A surface that mixes greasy side chains with carboxylates poses two problems at once: a binder must cover the nonpolar patches, yet offer a polar partner to any charge it takes out of water. The site studied here, on a DUF6881 domain-containing protein from Pseudomonadota, was such a surface, and the binder was a nanobody. All structures and outcomes below came from a structural model, and remain plausible but untested predictions.

Target: MNFIRVNWKHDLPSEPTTIYSEVDDSGWELRKVEVFANGAMGYASKLKSAGGTGLSKEPLPSLNEIAIDPQFDPVVISPDDFERIWKTAAS

Starting nanobody: QVQLVESGGGLVQAGGSLRLSCVVSGSINSFATFGWYRQAPGKQRELVAAIISDGVTKYVDSVKGRFTISKDNAKKTVYLQMNSLKPEDTADYFCNLLSFSRGLRIVWGQGTQVTVSS

A model of the two together, with the target as the first chain:
């Protein structure tokens, strides 16, 4: 089980600037939070979703694969960091 | 809903050339990153070349100067021009798409085999 944050450098108001993912050992996304530049959030899990956010229908790539494009800044985060943003988005 | 279909693989003599194509169907945003990967028998799949959304290209050292990745947005096609092929280039070649519209997604093609005989 890994928890990942991806910062995404862009000027598009309709796309998230930060994406948080809980990912199982096979690369499947279990929970996701999308944060937009204006502070709006979307979230998704198997049971519920909001803000138009949906779980990936494919295994996520590795951090190295994501980092090929420098517009993305992927890092591993702690479970506590993920839970904090999850509770904020899904409360 | 997004699909990738590779073509252009085959058998070629060392020193020869091949051009792989990867046709994209479905909707993609302009910020997608495309890559070509290869996997030889018994080996891990490795990146060969990538073209990011602003057109910047990246290559693994073993193919620099020999391979060129490009894209044609009008045809929704990504190409890998492979020149000066060597037997060690023998592998299954896969294109992929890293899409960031409404979340992080990766889509893979089915692959096309390239065999370089000595």
């Amino acid at each position: 089980m890994n928890f990942i944050r991806v910062n995404w450098k862009h000027d598009l108001p309709s796309e998230p600037t930060t994406i948080y993912s809980e990912v199982d050992d096979s690369g499947w996304e279990l929970r996701k939070v999308e944060v937009f530049a204006n502070g709006a959030m979307g979230y998704a899990s198997k049971l519920k979703s909001a803000g138009g956010t949906g779980l990936s229908k494919e295994p996520l790539p590795s951090l190295n694969e994501i980092a090929i494009d420098p517009q993305f800044d992927p890092v591993v985060i702690s479970p506590d960091d993920f839970e904090r943003i999850w509770k904020t988005a899904a409360s | 809903q997004v699909q990738l279909v590779e073509s252009g693989g085959g058998l070629v003599q060392a020193g020869g050339s091949l051009r792989l194509s990867c046709v994209v169907s479905g909707s993609i945003n302009s910020f997608a990153t495309f890559g070509w990967y290869r996997q030889a028998p018994g080996k891990q799949r490795e990146l060969v070349a990538a073209i990011i959304s602003d057109g910047v290209t990246k290559y693994v050292d073993s193919v620099k100067g020999r391979f060129t990745i490009s894209k044609d947005n009008a045809k929704k096609t990504v190409y890998l021009q492979m020149n000066s092929l060597k037997p060690e280039d023998t592998a299954d070649y896969f294109c992929n798409l890293l899409s960031f519209s409404r979340g992080l997604r990766i889509v893979w093609g089915q692959g096309t085999q390239v065999t370089v005989s000595s």

Numbering runs sequentially along each chain rather than by an antibody scheme. Residues belong to the nanobody unless marked as the target's. Each variant was built on, and compared with, the best design so far, called the baseline.

## Variant 1: position 100

F100->Y added a hydroxyl to a CDR3 ring that lay against target W8 and F72. The substitution was predicted to improve binding, and it entered the baseline. Y100 packed against target W8, P16 and I19 and hydrogen-bonded to target E34. Tyrosine probably suited this spot because it could serve both a nonpolar patch and the carboxylate beside it.

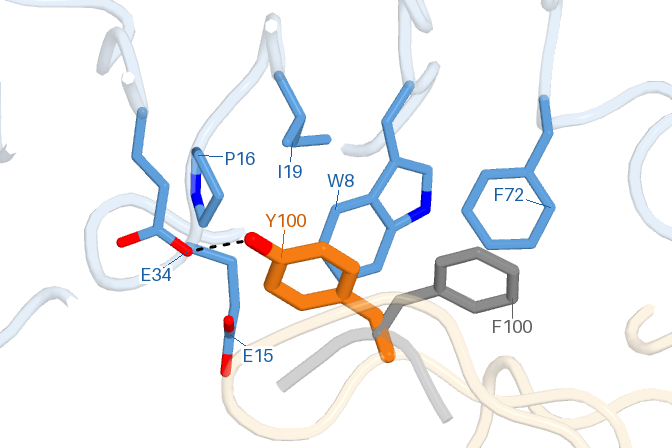
F100->Y with target W8, P16, I19 and E34, showing the old side chain in gray, the new in orange and the target's residues in blue. In every panel, a dashed line is a polar contact in that particular model; the text counts only contacts that most of the models share.

## Variant 2: positions 29, 33 and 105

In N29->W + T33->D + R105->K, the asparagine had no steady contact, the threonine hydrogen-bonded to target D69, and the arginine grazed target E58 and P61. The modelled interaction got much weaker, and no reliable pose emerged. Placing an aspartate beside target D69 may have caused repulsion, though any of the three could have contributed.

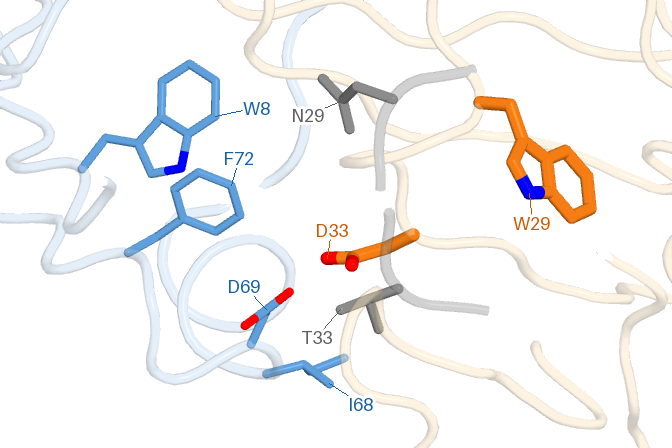
T33->D and N29->W with target W8, I68, D69 and F72.

## Variant 3: positions 53, 104 and 106

S53->T + L104->M + I106->V altered a CDR2 hydrogen bond to target Q71 and two CDR3 contacts: L104 on target V6, I66 and F72, and I106 on target P61 and E65. Though conservative, the set was predicted to impair binding. The pose was too uncertain to show why.

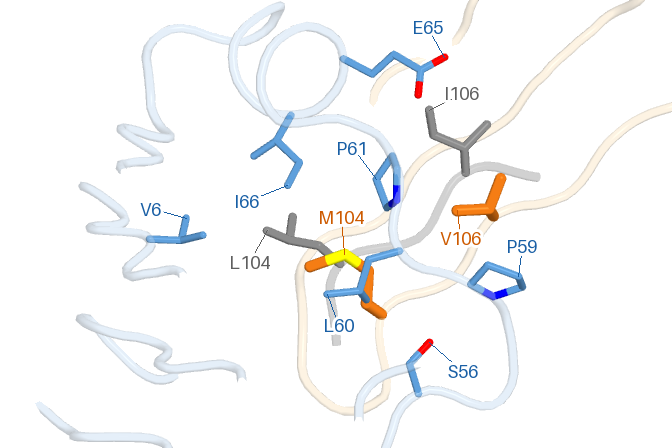
L104->M and I106->V with target V6, P61, E65 and I66.

## Variant 4: positions 53, 102 and 103

S53->D + R102->H + G103->Q replaced the serine bonded to target Q71, an arginine bonded to the backbone of target G52, and a glycine just reaching target K32. The modelled interaction weakened. Without a dependable pose, the loss could not be traced to one position.

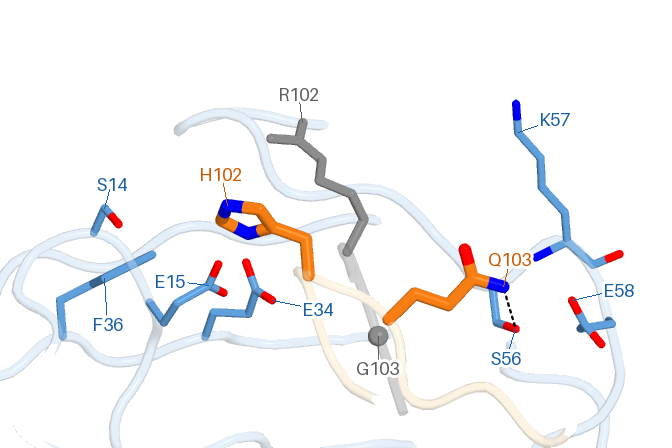
R102->H and G103->Q with target E15, E34, F36 and E58.

## Variant 5: position 53

S53->D alone again changed the hydrogen-bond partner of target Q71. It was predicted to impair binding. D53 only brushed target D69, while F31 and T33 lost their bonds to target Q71 and D69, respectively. Repulsion between the neighbouring aspartates was a likely cause, and new framework contact with target E65 did not compensate.

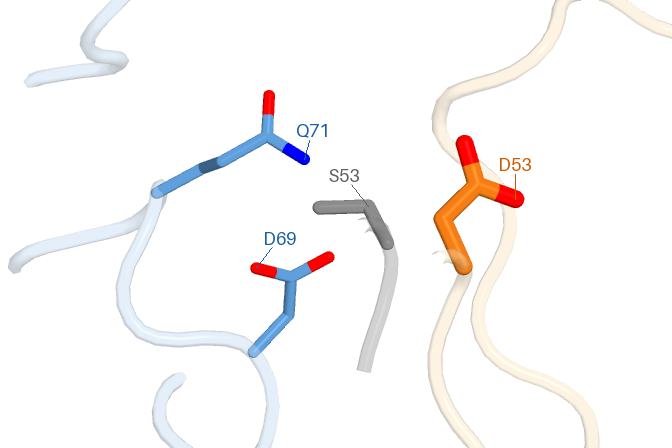
S53->D with target D69 and Q71.

## Variant 6: positions 53, 100 and 102

S53->N + Y100->H + R102->L changed three residues that hydrogen-bonded to target Q71, E34 and G52, respectively. Predicted binding was severely impaired, and the model found no convincing pose. Disturbing several polar anchors together, along with the tyrosine's packing, may have been too costly.

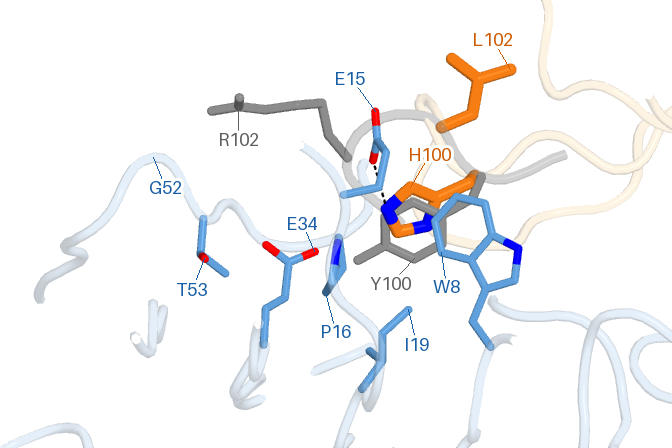
Y100->H and R102->L with target W8, P16, I19, E34 and G52.

## Variant 7: positions 29, 52 and 106

N29->R + I52->V + I106->Q involved an asparagine without steady contacts, an isoleucine on target I68 and D69, and another on target P61 and E65. The modelled interaction got much stronger, and all three were carried forward.

R29 made no lasting contact, and V52 kept the isoleucine's partners. Q106 hydrogen-bonded to target E65 and, through its backbone, to target E58, although T33 let go of target D69. An amide plausibly suited this acidic edge better than a hydrocarbon, but its share of the gain was not isolated.

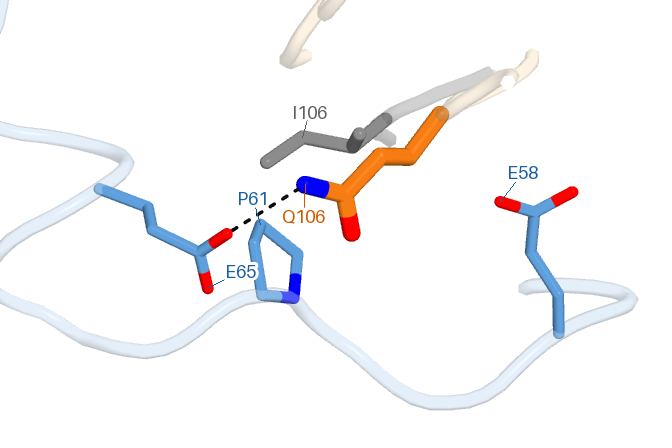
I106->Q with target E58, P61 and E65.

## Variant 8: positions 33, 102 and 104

T33->S + R102->G + L104->I came next. T33 now only skimmed target I68 and D69, and L104 lay on target E58, L60 and P61. R102 had a broad footprint, including a salt bridge to target E34 and bonds to the backbone of target G51 and G52. The modelled interaction was essentially unchanged, so the baseline stayed.

In a shifted pose, S33 bonded to target D69, the G102 backbone bonded to target K32, and I104 packed on target V6, P61, I66 and F72. These gains apparently balanced the loss of the arginine.

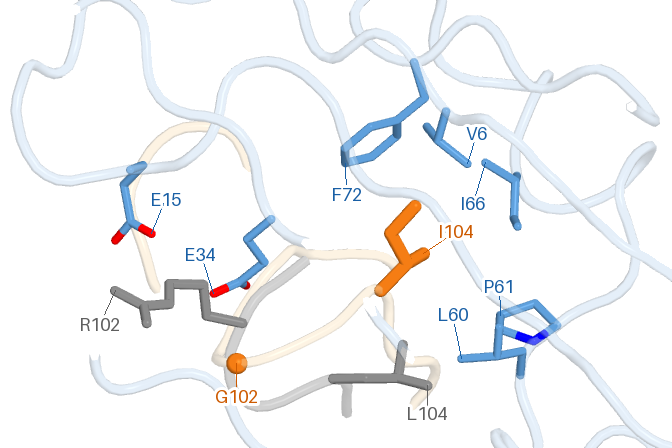
R102->G and L104->I with target V6, E34, P61, I66 and F72.

## Variant 9: positions 31, 102 and 104

F31->P + R102->G + L104->I paired the same CDR3 substitutions with replacement of a CDR1 ring resting on target W8, L12 and E15. This combination was predicted to improve binding and became the baseline.

The pose shifted, with G102 again bonded to target K32 and I104 on target V6, I66 and F72. The P31 backbone bonded to target Q71, S30 reached target W8, and T33 regained target D69, to which S53 now also bonded. Comparison with variant 8 suggested that proline helped, perhaps by stiffening CDR1, but the two also differed at position 33.

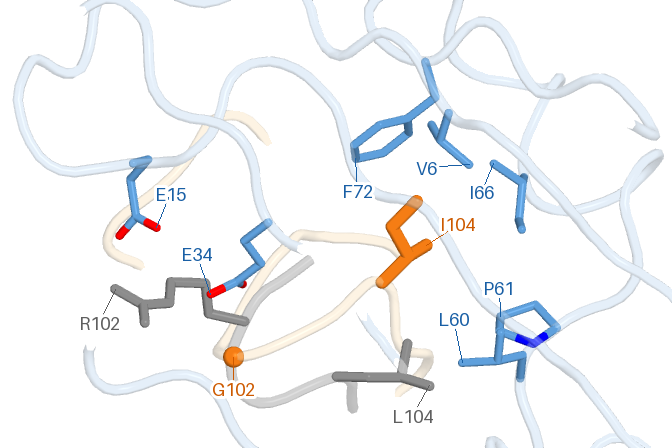
R102->G and L104->I, made alongside F31->P, with target V6, E34, I66 and F72.

## Variant 10: positions 32, 102 and 104

A32->N + G102->L + I104->V changed an alanine at the fringe of target D69 and Q71, the glycine bonded to target K32, and the isoleucine on target V6, I66 and F72. The modelled interaction weakened sharply, leaving no trustworthy pose. Leucine may have strained the loop, or valine may have underfilled the nonpolar patch.

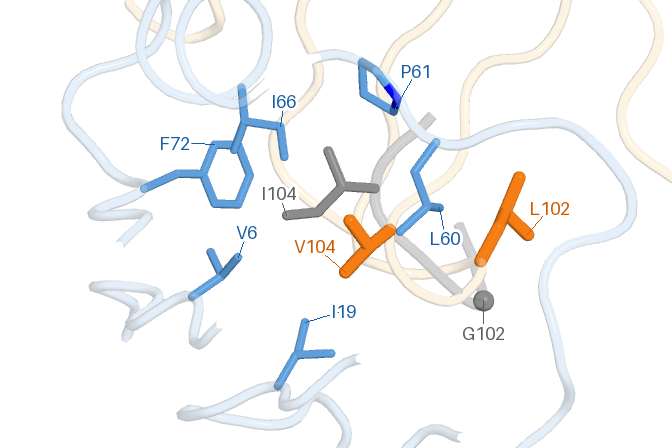
I104->V and G102->L with target V6, I19, I66 and F72.

## Variant 11: positions 32, 53 and 104

A32->V + S53->F + I104->L replaced the same alanine and isoleucine, plus the serine bonded to target D69. Together they were predicted to impair binding greatly. V32 remained marginal, F53 lay on target Q71 without the serine's bonds, and L104 touched target L60, P61 and I66 but not V6 or F72. Lost hydrogen bonds and displaced packing could both have mattered.

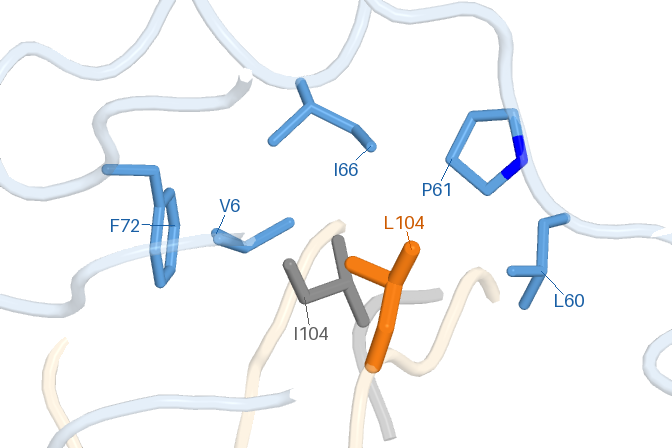
I104->L with target V6, L60, P61, I66 and F72.

## Variant 12: position 105

R105->Y exchanged a CDR3 arginine that formed a salt bridge with target E58. The modelled interaction became far weaker. Y105 hardly reached target E58 or P61, and S53 lost its bonds to target D69. A neutral ring evidently could not stand in for the charge pair.

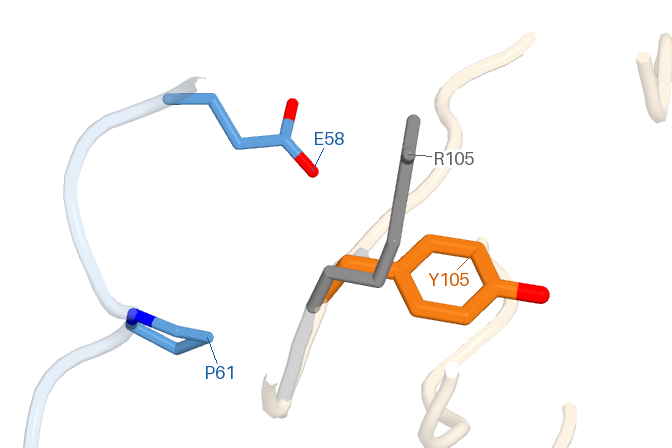
R105->Y with target E58 and P61.

## Variant 13: positions 29, 34 and 106

In R29->F + F34->L + Q106->G, the arginine grazed target L12, the phenylalanine had no steady contact, and the glutamine packed on target P61. Predicted binding suffered a large impairment, with no well-defined pose. Removing the glutamine side chain was one possible cause among three.

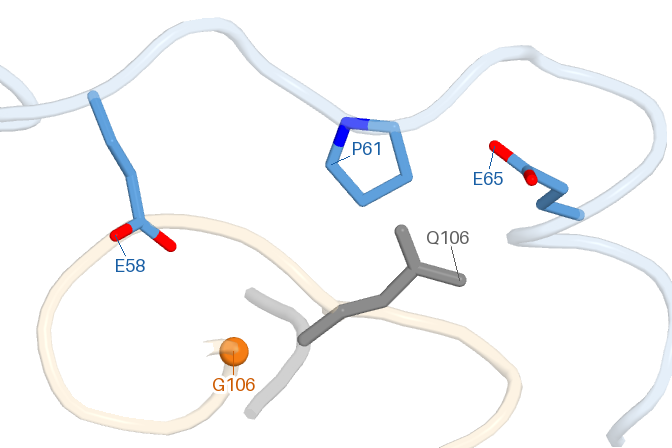
Q106->G, overlaid on the earlier design's pose, with target E58, P61 and E65.

## Variant 14: position 30

S30->I enlarged a CDR1 residue that touched target W8. The modelled interaction got weaker. I30 did pack on target W8 and L12, and R29 gained a salt bridge to target E15, but V52 and S53 lost hold of target D69. The added bulk seemed to buy local contact at the expense of CDR2.

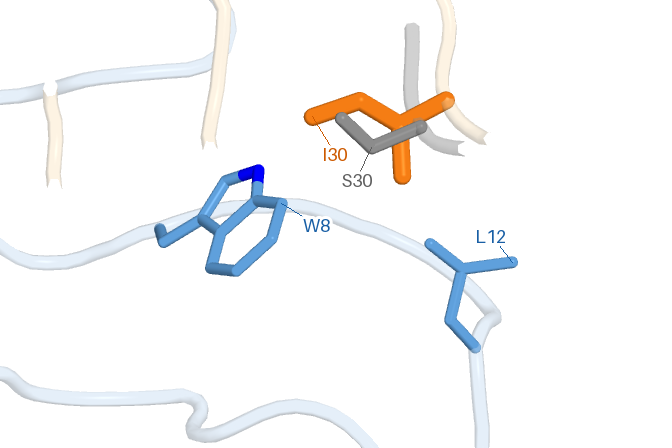
S30->I with target W8 and L12.

## Variant 15: position 102

G102->K put a side chain on the residue whose backbone bonded to target K32. It was predicted to impair binding substantially. The lysine only skirted target E15, K32 and E34, forming no salt bridge, and S30 left target W8. Arginine had been accommodated here earlier, so the preference for glycine probably belonged to the shifted pose.

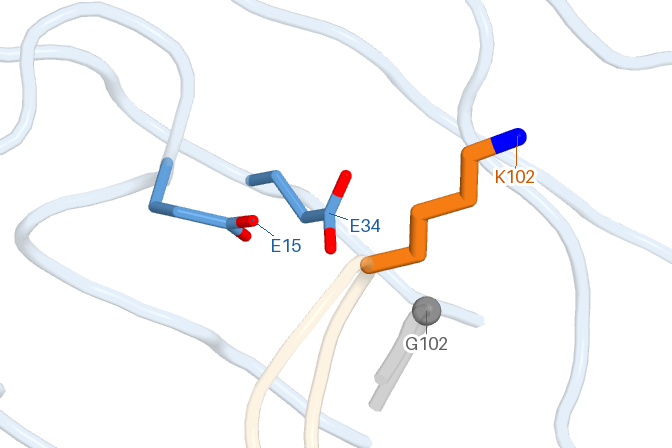
G102->K with target E15 and E34.

## Variant 16: position 50

A50->F enlarged a CDR2 residue in faint contact with target I68. A much weaker modelled interaction followed. F50 packed on target I68, but V52 and S53 separated from target D69. The ring probably acted as a wedge, holding the loop away from its polar partner.

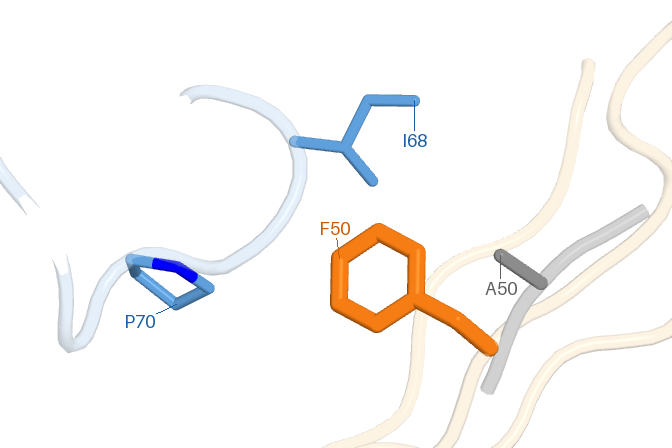
A50->F with target I68 and P70.

## Variant 17: position 100

Y100->F removed the hydroxyl bonded to target E34 from a ring packed on target W8, P16, I19 and F72. This reversal was predicted to impair binding heavily. The pose moved, F100 settled on target W8, I66 and F72, and P31 traded its bond to target Q71 for packing. Together with variant 1, this suggested that the hydroxyl helped position the whole interface.

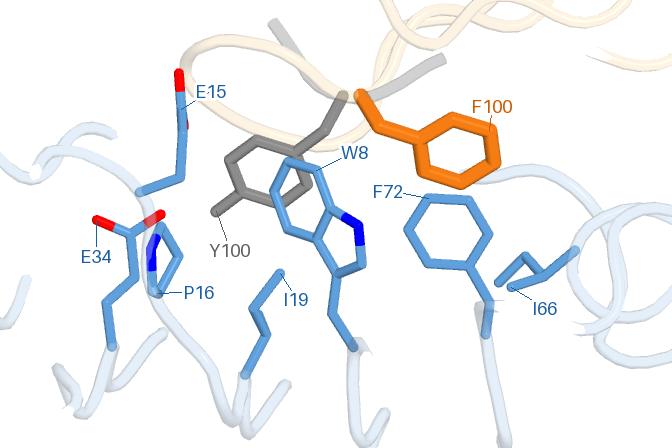
Y100->F with target W8, P16, I19, E34, I66 and F72.

## Variant 18: positions 33, 34 and 54

T33->S + F34->L + D54->S changed the threonine bonded to target D69 and two residues without steady target contacts. The modelled interaction grew stronger, and the baseline took on all three. S33 kept the bond, L34 and S54 still made no steady contact, and V52 regained target I68. Removing a negative charge facing an acidic target, or easing loop packing, might have helped, but the contacts explained little.

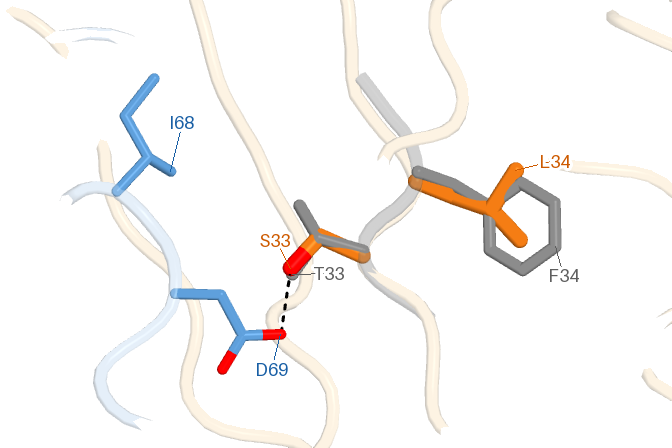
T33->S and F34->L with target I68 and D69.

## Variant 19: positions 53, 98 and 106

S53->T + L98->W + Q106->F replaced the serine bonded to target D69, a leucine on target I66 and F72, and the glutamine on target P61 and E65. The set was predicted to impair binding severely, and no credible pose remained. Two large rings may have crowded the interface, and phenylalanine could not keep the hydrogen bond to target E65.

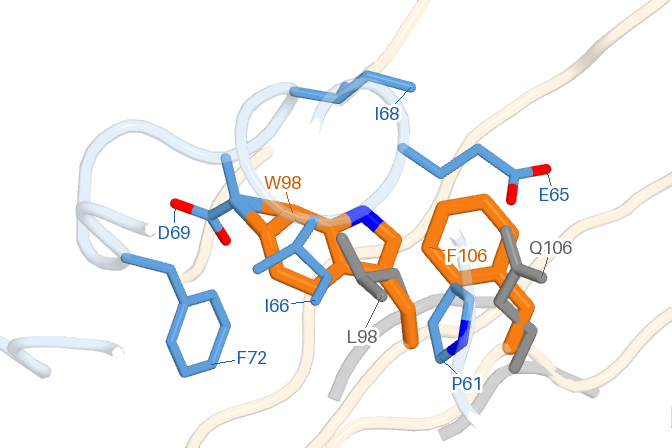
L98->W and Q106->F with target P61, E65, I66 and F72.

## What this target wants

The best design was variant 18, which accumulated the substitutions of variants 1, 7, 9 and 18. It had a confidently modelled interface and was predicted to bind far better than the starting nanobody.

Final nanobody: QVQLVESGGGLVQAGGSLRLSCVVSGSIRSPASLGWYRQAPGKQRELVAAIVSSGVTKYVDSVKGRFTISKDNAKKTVYLQMNSLKPEDTADYFCNLLSYSGGIRQVWGQGTQVTVSS

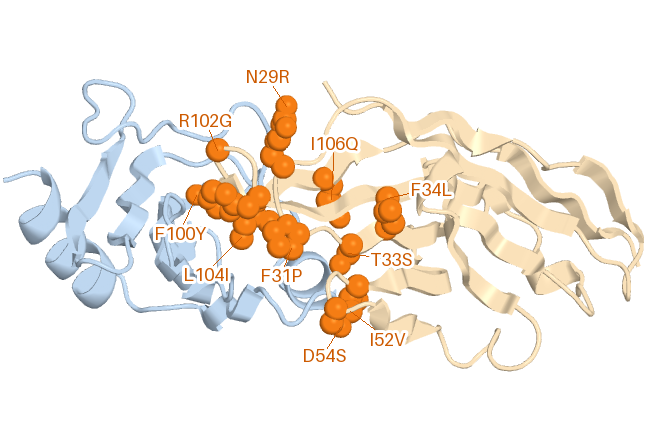
The whole final complex, with the target in pale blue, the binder in pale orange and side chains that differ from the start as orange spheres.

The predictions favored a nonpolar centre ringed by polar partners. The clearest requirement was tyrosine at 100, covering target W8, P16, I19 and F72 while bonding to target E34. Beside it, the medium-sized aliphatic residues L98 and I104 covered target I66 and F72. In the final pose, glycine was favored at 102, where the backbone met target K32.

At the acidic rim, the models favored arginine at 105 for target E58, glutamine at 106 for target E65, and small hydroxyl side chains at 33 and 53 for target D69. The P31 backbone bonded to target Q71. Framework R45 paired with target E65, while L47, V52 and K58 held target I68. Several of these residues arrived in groups or were never varied, so their individual value was less certain.

The predictions argued against an acid next to target D69, against giving up the hydroxyl at 100 or the charge at 105, and against bulk at 30 or 50, where extra packing came at the cost of the CDR2 hydrogen bonds to target D69.